# Shaping a minibinder for a Leptospira peptidase M23 domain-containing protein

Our target is a peptidase M23 domain-containing protein from Leptospira.

Target sequence: MRTTDPFPILKRYPTFHAIDFEFPVGGKYADGYYLAQKFGTENAKFGGRKHLGEDWNALTGGDSDFAAPVYAFGNGVVSEIADYGGGWGKVVRIVHIQNLANGNIYHLETVYAHLHTIDVEPGQLVKKTEWIGTIGDAEGSYPAHLHFELRSKVGAPLGGGYGLSTDGFLPPTRWLMQYGPKEKSFNEETFQWIGEKNGTL

Starting binder: MSYREVELSKEEFKRRKVEIMSRAKREGVKPLYRRARVSPSGYRVLPEITVKFRDRDSSGNTITTTYDLLITPDGRKFLRTREERRR

In silico complex, binder last:
């Protein structure tokens, strides 16, 4: 595990504060991917605990997303890289300072888990959509996918990906509805982004 | 221009994908994702990932190599390679 304190770096480099965000996989609206497990979904395998992030999988299924790029959700600084092994595998953590138009500021952290490669270093400044690693499969232990978390409590312990409460965690798709790309609308009944002119999946 | 499409086993597709993505990272090339197409009957058409590289040959020509990583709805895997030489 290799870490750095992100806030002194972000204070020095305000052009690396986030204003808005983008999907961590695929194209602009996660083209080629679907949300395999939603934020807050209760899982009987985990004692009914709630999913603390979103699981993204390629539309073609199986291991078809293995080695595909993973991108930074927004501008920020890499605070941690690690290979935890087991269920987490290779992990990147990125800290964001989001400046809002009304002058308010959020401190956020994104977690990118089950990676095949880590292509960044602690202390590295990143721009939104910058390549940070690739999707993995925990060395063949299960099908490839990305586990992605958005946290409101920066620097909290990694935990287990599931919890009794979602306190300190934010739903990434809802954050993208508010602060992400604006060319498509999100349909809450179908849980899909709907295009105006280009159609959808 | 040359054109080639080869069906690959699961293991070969994974290996070739790793090779292509590793090169893309090294050269600063961002893969392009094509949107999965849905027919009027709702059948999914192949999503594909495209990576394009540019090189030069010994005569100074620009060589553009395009890789398409393709998976059909029935799970068959193809690598399409297109090469275009420009004077």
């Amino acid at each position: 595990m290799r870490t750095t304190d992100p806030f002194p770096i972000l204070k020095r480099y305000p052009t690396f504060h986030a204003i808005d965000f983008e999907f961590p996989v695929g194209g602009k609206y996660a083209d080629g991917y679907y949300l395999a497990q939603k934020f807050g979904t209760e899982n009987a395998k985990f004692g009914g605990r709630k999913h603390l992030g979103e699981d993204w999988n390629a539309l073609t299924g199986g291991d078809s997303d293995f080695a595909a790029p993973v991108y930074a959700f927004g501008n920020g600084v890499v605070s941690e890289i690690a290979d935890y092994g087991g269920g987490w595998g290779k992990v990147v953590r990125i800290v964001h300072i989001q400046n809002l138009a009304n002058g308010n500021i959020y401190h956020l952290e994104t977690v990118y888990a089950h990676l095949h490669t880590i292509d960044v270093e602690p202390g590295q400044l990143v721009k939104k959509t910058e390549w940070i690693g690739t999707i993995g499969d925990a060395e063949g232990s299960y099908p490839a996918h990305l586990h992605f978390e958005l946290r409101s409590k920066v620097g909290a312990p990694l935990g287990g990906g599931y919890g009794l409460s979602t306190d300190g965690f934010l739903p990434p798709t809802r954050w993208l509805m508010q602060y992400g790309p604006k060319e498509k609308s999100f349909n809450e009944e179908t849980f899909q982004w709907i295009g105006e002119k280009n159609g959808t999946l | 221009m040359s054109y080639r499409e080869v069906e690959l086993s699961k293991e070969e597709f994974k290996r070739r994908k790793v090779e292509i993505m590793s090169r893309a990272k090294r050269e600063g090339v961002k893969p392009l994702y094509r949107r999965a197409r849905v027919s009027p009957s709702g059948y999914r058409v192949l999503p594909e990932i495209t990576v394009k590289f540019r090189d030069r040959d010994s005569s100074g020509n620009t060589i553009t190599t395009t890789y398409d990583l393709l998976i059909t709805p029935d799970g068959r895997k193809f690598l399409r390679t297109r090469e275009e030489r420009r004077r």

Every structure and every effect on binding we discuss comes from a prediction model, and none is measured.

## 1. Lysine 14 to histidine

For lysine 14 to histidine, the model expects binding to fall sharply. In the binder's first helix, Lys14 lies against the target's Phe66 and forms a salt bridge with its Asp137. Histidine is shorter and mostly uncharged, so it probably cannot do both jobs. The variant has no reliable placement, and we keep the starting design.

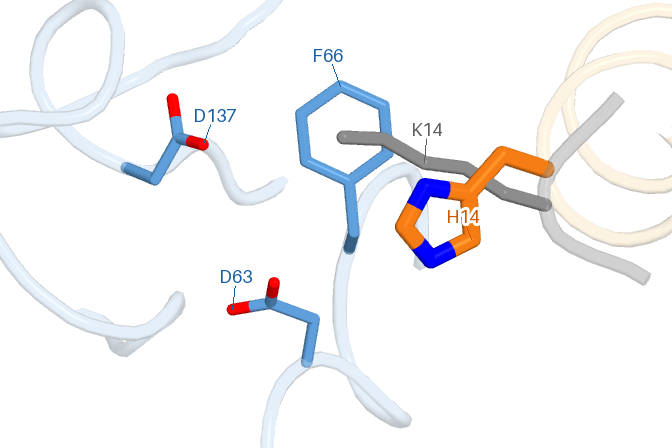
Lysine 14 to histidine near the target's Asp63, Phe66 and Asp137, with the old side chain gray, the new one orange and target residues blue. Throughout, dashed lines are the polar contacts of just the one model drawn; a bond that most other predictions lack is treated as absent in the text.

## 2. Lysine 25 to methionine

Scoring places lysine 25 to methionine far below the running best. Further along the same helix, Lys25 rests on the target's Asp119 and Trp131. Methionine offers similar length without the charge, and the model can no longer dock the binder confidently. Perhaps a positive tip matters beside that aspartate. Lysine stays.

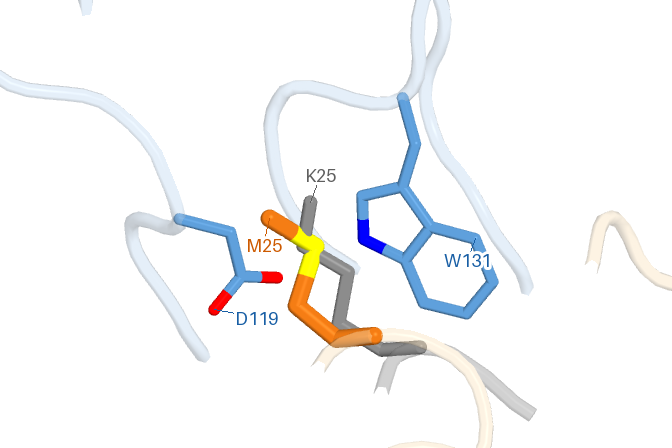
Lysine 25 to methionine beside the target's Asp119 and Trp131.

## 3. Lysine 17 to glutamate

Now take lysine 17 to glutamate: a large predicted loss in affinity. From the helix, Lys17 donates hydrogen bonds to the backbone of the target's Ser64 and Phe66, and touches Ala67. Glutamate cannot donate those bonds, which may be why no convincing complex emerges. We drop it.

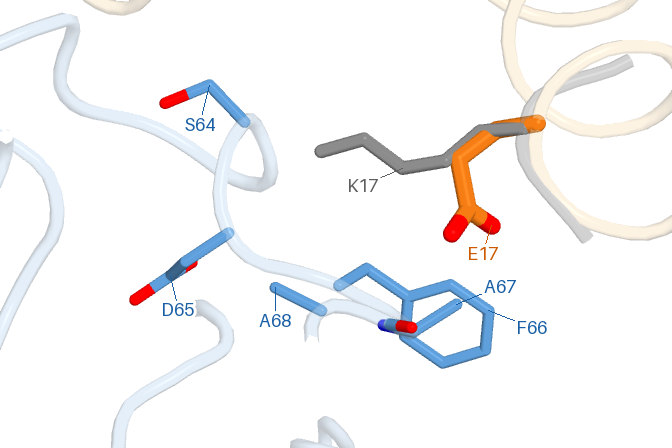
Lysine 17 to glutamate, overlaid on the earlier pose, with target residues Ser64 through Ala68.

## 4. Lysine 17 to serine, alanine 24 to methionine

With lysine 17 to serine and alanine 24 to methionine in place, the modelled binder badly underperforms the running best. Its position becomes uncertain. Serine is probably too short for lysine's backbone bonds, while methionine could crowd the target's Trp131, where the helix's small Ala24 sits. We cannot divide the blame, and we keep neither.

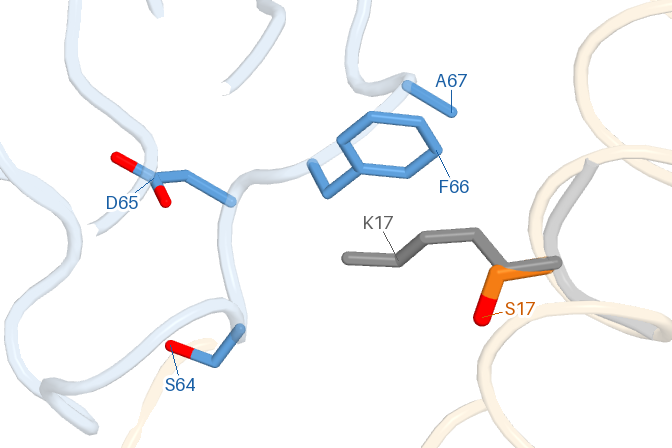
Lysine 17 to serine, overlaid on the earlier pose, with target residues Ser64 through Ala67.

## 5. Arginine 35 to glutamine

For arginine 35 to glutamine, the model expects binding to hold. Arg35, in a binder loop, sits near another positive charge, the target's Lys184. Glutamine removes that pairing and just grazes the target's Asp31, while binder Pro47 picks up target Leu59. The repulsion apparently costs little, and the running best stands.

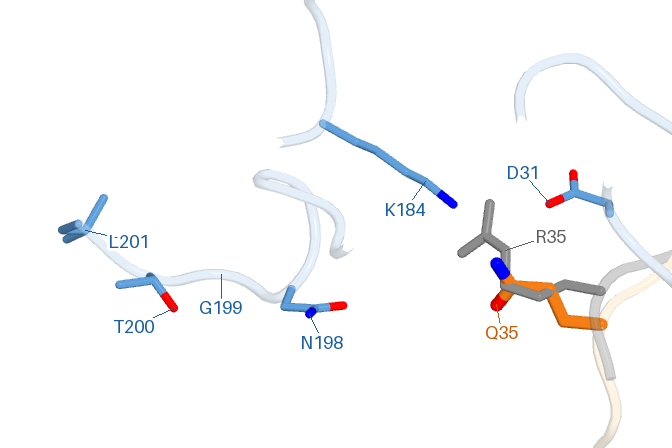
Arginine 35 to glutamine near the target's Asp31, Lys184 and Asn198 through Leu201.

## 6. Lysine 14 to methionine, valine 29 to phenylalanine

Lysine 14 to methionine, together with valine 29 to phenylalanine, scores far below the running best, with no dependable pose. Methionine cannot form the salt bridge to the target's Asp137, which echoes step 1. But the loop residue Val29 only brushes the target's Trp131, and a bulky ring there could also interfere. Both are set aside.

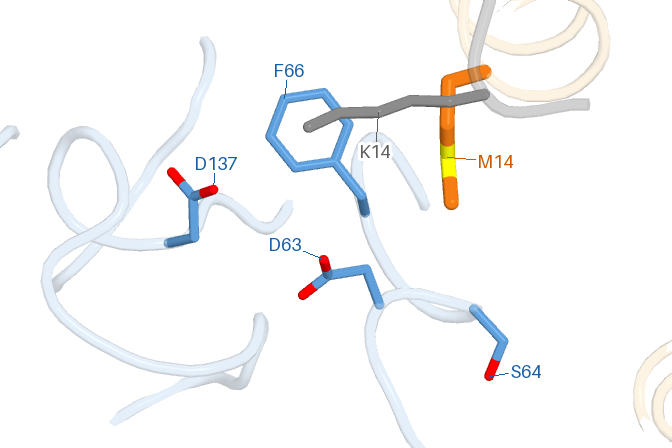
Lysine 14 to methionine with the target's Asp63, Ser64, Phe66 and Asp137.

## 7. Tyrosine 33 to histidine

Next is tyrosine 33 to histidine: a predicted gain in affinity. On the binder's second strand, the tyrosine contacts the target's Gly26 and the target's own Tyr33. Histidine keeps Gly26, trades the other contact for Pro69 and Tyr71, and hydrogen-bonds to Tyr71.

Elsewhere, binder Lys17 settles against target Phe66 and Ala68, and binder Lys30 gains a hydrogen bond to target Thr129. The smaller polar ring seems to let the whole face seat better. This becomes our running best.

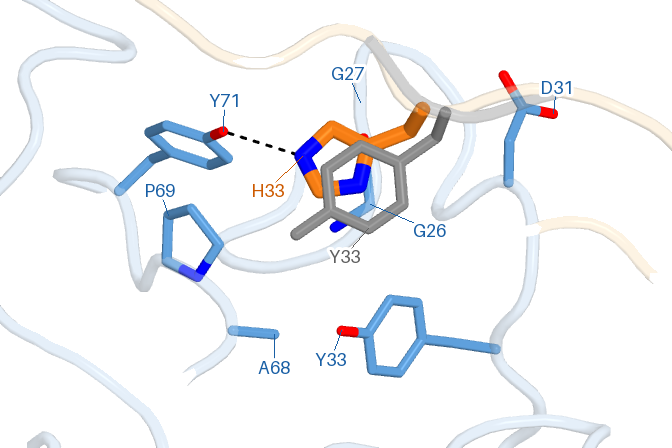
Tyrosine 33 to histidine among the target's Gly26, Tyr33, Pro69 and Tyr71.

## 8. Methionine 21 to tyrosine

With methionine 21 to tyrosine, the binder is predicted to fall well short of the running best. Met21 extends from the helix onto the target's Pro69 and Trp131. A flexible, nonpolar chain can mold itself to those rings, whereas rigid tyrosine may not fit. The model finds no trustworthy pose, so methionine stays.

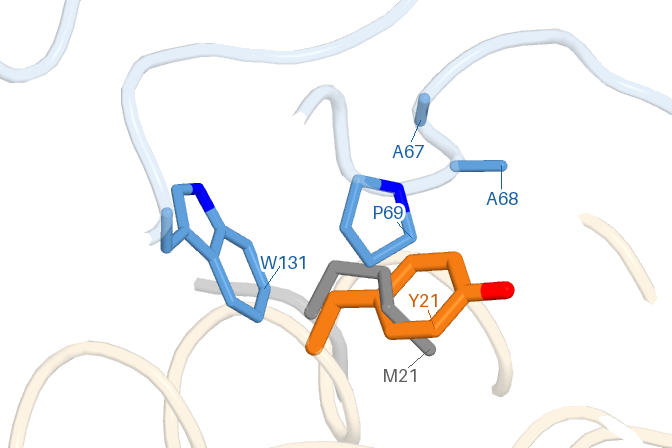
Methionine 21 to tyrosine with the target's Ala67, Ala68, Pro69 and Trp131.

## 9. Lysine 30 to methionine

For lysine 30 to methionine, the model expects essentially unchanged binding. This loop lysine lies on the target's Tyr71 and hydrogen-bonds to Thr129, including its backbone. Methionine keeps the Tyr71 contact and loses the bonds, while binder Arg35 again approaches target Lys184. So the packing may count for more than the bonds. Without a gain, we retain lysine.

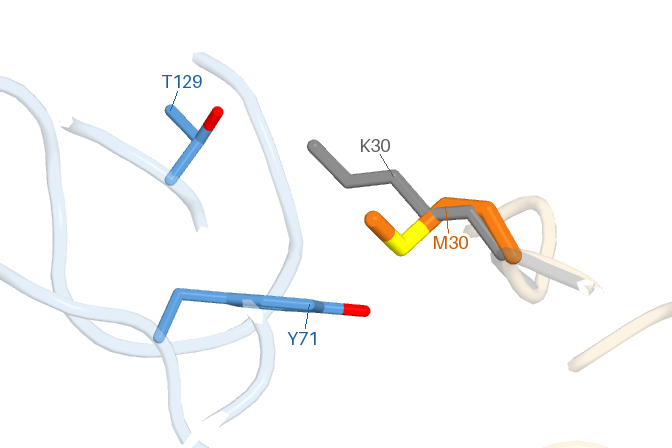
Lysine 30 to methionine beside the target's Tyr71 and Thr129.

## 10. Methionine 21 to phenylalanine

Scoring puts methionine 21 to phenylalanine far beneath the running best, again without a credible complex. Phenylalanine lacks tyrosine's hydroxyl, so that group alone cannot explain step 8. More likely, the space against the target's Pro69 and Trp131 does not suit a rigid ring. We keep methionine.

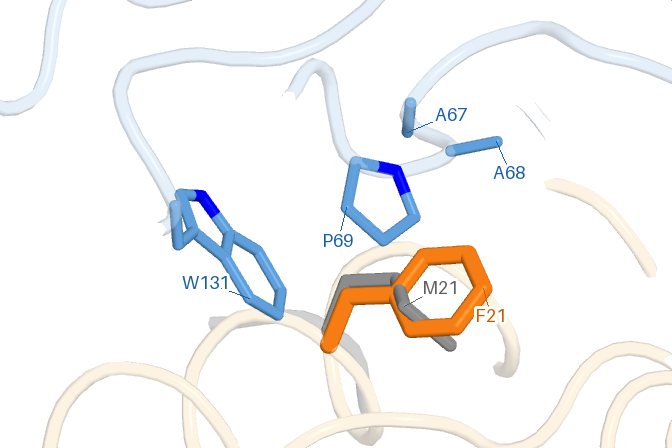
Methionine 21 to phenylalanine with the target's Ala67, Ala68, Pro69 and Trp131.

## 11. Lysine 17 to isoleucine

Consider lysine 17 to isoleucine: a predicted loss in affinity. Isoleucine still touches the target's Ala67, but gives up the backbone bonds and the packing on Phe66 and Ala68. Binder Lys30 also loses a bond to target Thr129. New salt bridges, from binder Lys10 and Lys14 to target Asp63 and from Lys14 to Asp137, apparently do not compensate. We discard it.

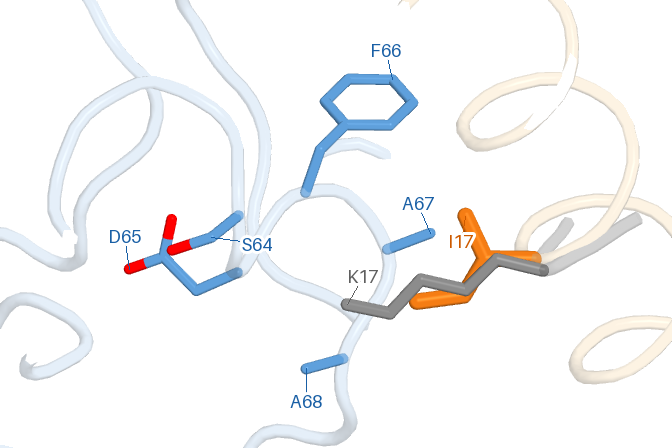
Lysine 17 to isoleucine along target residues Ser64 through Ala68.

## 12. Lysine 17 to leucine

With lysine 17 to leucine, the modelled binder trails the running best by a wide margin, and its placement is unreliable. Like the other replacements here, leucine lacks a long arm ending in a hydrogen-bond donor. The contacts don't tell us why it fares worse than isoleucine. Lysine remains.

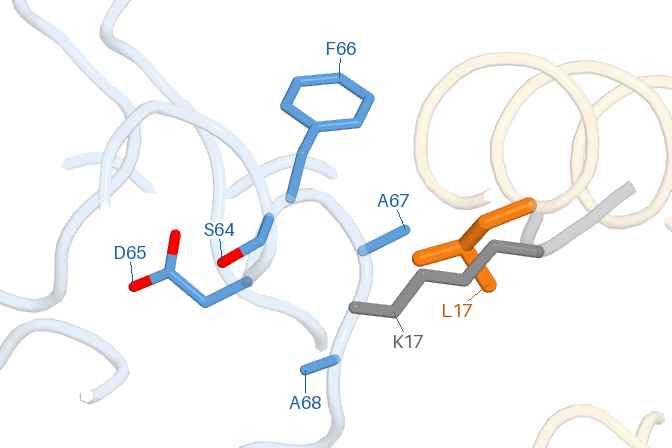
Lysine 17 to leucine along target residues Ser64 through Ala68.

## 13. Methionine 21 to glutamine, valine 29 to leucine

For methionine 21 to glutamine with valine 29 to leucine, the model expects binding to drop steeply. It cannot settle on a pose. Glutamine brings a polar amide to the target's Pro69 and Trp131, and leucine adds bulk where valine skims Trp131. Either could be responsible, and neither goes forward.

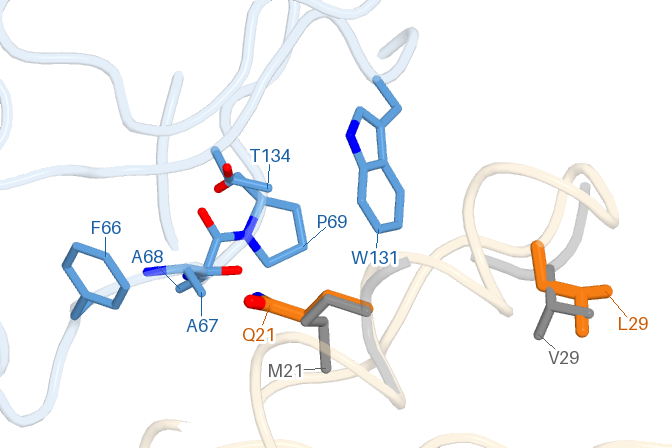
Methionine 21 to glutamine and valine 29 to leucine, overlaid on the earlier pose, near the target's Pro69 and Trp131.

## 14. Arginine 34 to phenylalanine

Scoring lifts arginine 34 to phenylalanine above the running best. Arg34, on the second strand, has no consistent target contact, and phenylalanine only skims the target's Asp31 and Gly32. Binder Arg35 even comes close to the like-charged target Lys184. These contacts don't explain the gain, though the ring might steady the strand. We carry Phe34 forward.

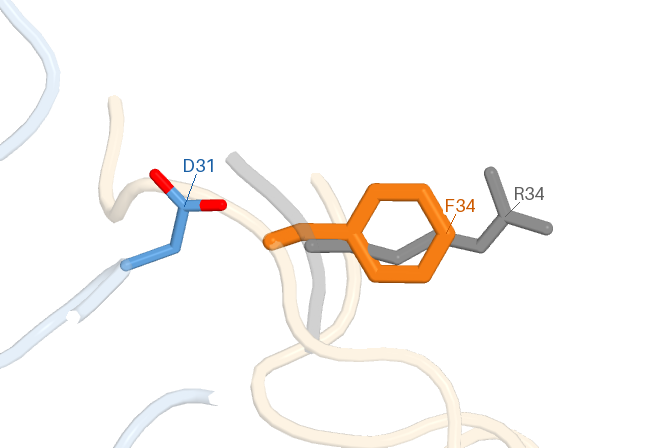
Arginine 34 to phenylalanine near the target's Asp31.

## 15. Glutamate 48 to leucine, isoleucine 71 to methionine

Now pair glutamate 48 to leucine with isoleucine 71 to methionine: a computed loss in affinity. On the third strand, Glu48 lightly touches the target's Ser64 and Asp65, while leucine rests on Thr60 and Ser64. On the fourth, methionine contacts those same two residues, as Ile71 does. Yet binder Lys17 loses target Ala68, so the added packing may nudge the helix away. We adopt neither.

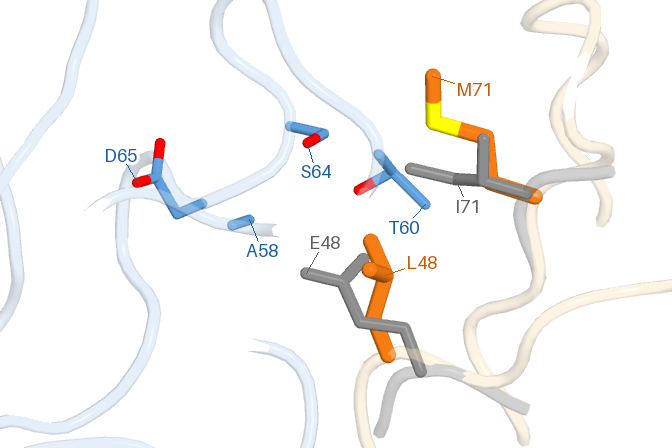
Glutamate 48 to leucine and isoleucine 71 to methionine with the target's Ala58, Thr60, Ser64 and Asp65.

## 16. Alanine 36 to valine, glutamate 48 to arginine

With alanine 36 to valine and glutamate 48 to arginine, the binder is predicted to lag far behind the running best. The loop's Ala36 grazes the target's Asn198 and Thr200, and Glu48 grazes Ser64 and Asp65. Neither replacement holds a stable contact.

Binder Val45 and Pro47 gain target Leu59 and Thr60, respectively, but Lys17 again loses Ala68. That suggests a shifted fit, which we cannot pin on either mutation. Both are dropped.

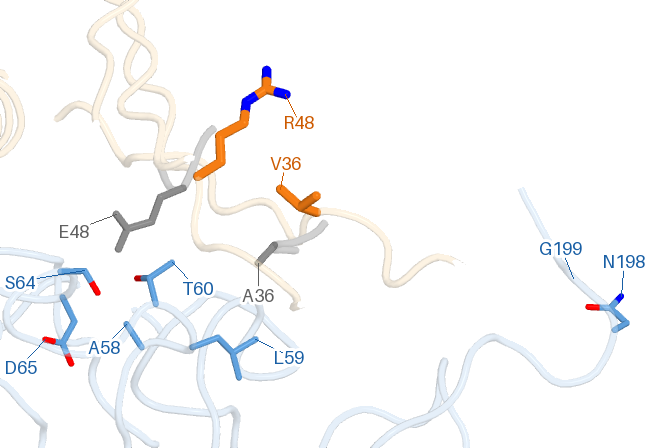
Alanine 36 to valine and glutamate 48 to arginine near the target's Thr60, Ser64, Asp65 and Asn198.

## 17. Arginine 35 to glutamate

For arginine 35 to glutamate, the model expects binding to stay level. In the running best, Arg35 bridges to the target's Asp31 and Glu196 and touches Leu201, but sits near Lys184. Glutamate reverses the bargain, pairing with Lys184 while lying against the like-charged Asp31. This mixed patch seems to offer either charge a partner and a penalty. Arginine stays.

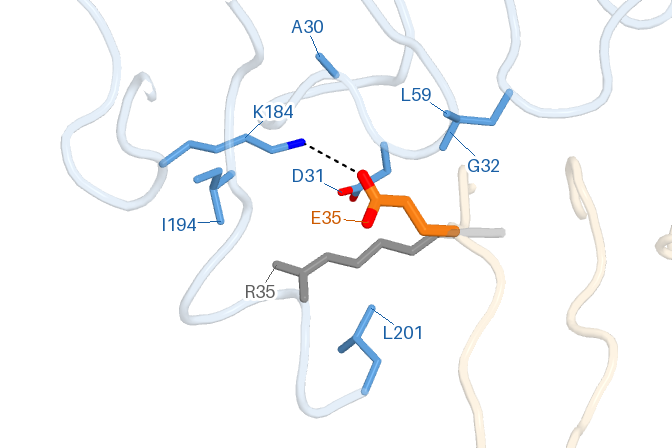
Arginine 35 to glutamate among the target's Asp31, Lys184 and Leu201.

## 18. Lysine 10 to aspartate, lysine 30 to arginine

Scoring places lysine 10 to aspartate, combined with lysine 30 to arginine, above the running best. The helix's Lys10 only brushes the target's Asp63, and aspartate makes no lasting contact. Arg30 keeps the contact with target Tyr71 and the backbone bond to Thr129, and exchanges the other Thr129 bond for packing. Meanwhile, binder Arg35 loses its bridge to target Asp31.

Arginine's broad, flat tip may help, but no variant separates the two mutations. We keep both.

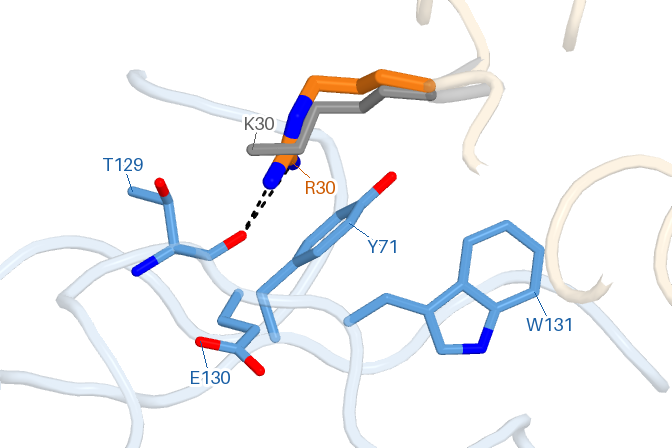
Lysine 30 to arginine with the target's Tyr71, Thr129, Glu130 and Trp131.

## What this target wants from a binder

The design from step 18 is our overall best, with a confidently modelled interface and predicted binding far above the start. It carries lysine 10 to aspartate, lysine 30 to arginine, tyrosine 33 to histidine and arginine 34 to phenylalanine.

Final binder: MSYREVELSDEEFKRRKVEIMSRAKREGVRPLHFRARVSPSGYRVLPEITVKFRDRDSSGNTITTTYDLLITPDGRKFLRTREERRR

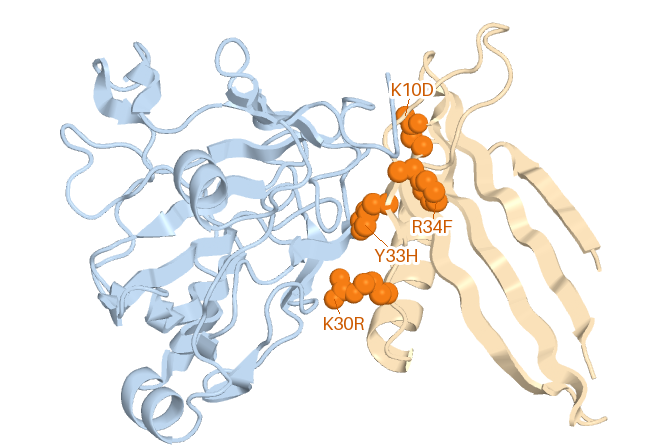
The whole final complex, with the target pale blue, the binder pale orange and side chains that differ from the start as orange spheres.

The predictions favor preserving the binder's first helix. Lys14 supplies a long, positive side chain that lies on the target's Phe66, as Val18 does, and now pairs with Asp63. Lys17 reaches the backbone of target Ser64 and Phe66. Flexible Met21, small Ala24 and charged Lys25 gather around the target's Trp131, joined by the loop's Pro31.

Beyond the helix, they favor a long side chain at binder position 30 and a small hydrogen-bonding ring at 33, both against target Tyr71. Phenylalanine suits 34 for unclear reasons, while 35 tolerates positive, neutral or negative residues. Binder Ile49 covers target Ala68, and Ile71 covers Thr60 and Ser64.

They argue against replacing the lysines at 14, 17 and 25, or putting an aromatic ring at 21. Position 48 deserves caution too, although it changes only alongside other mutations. Above all, the predictions disfavor extra contacts that come at the expense of the helix's fit along the target's Ser64 to Ala68 stretch.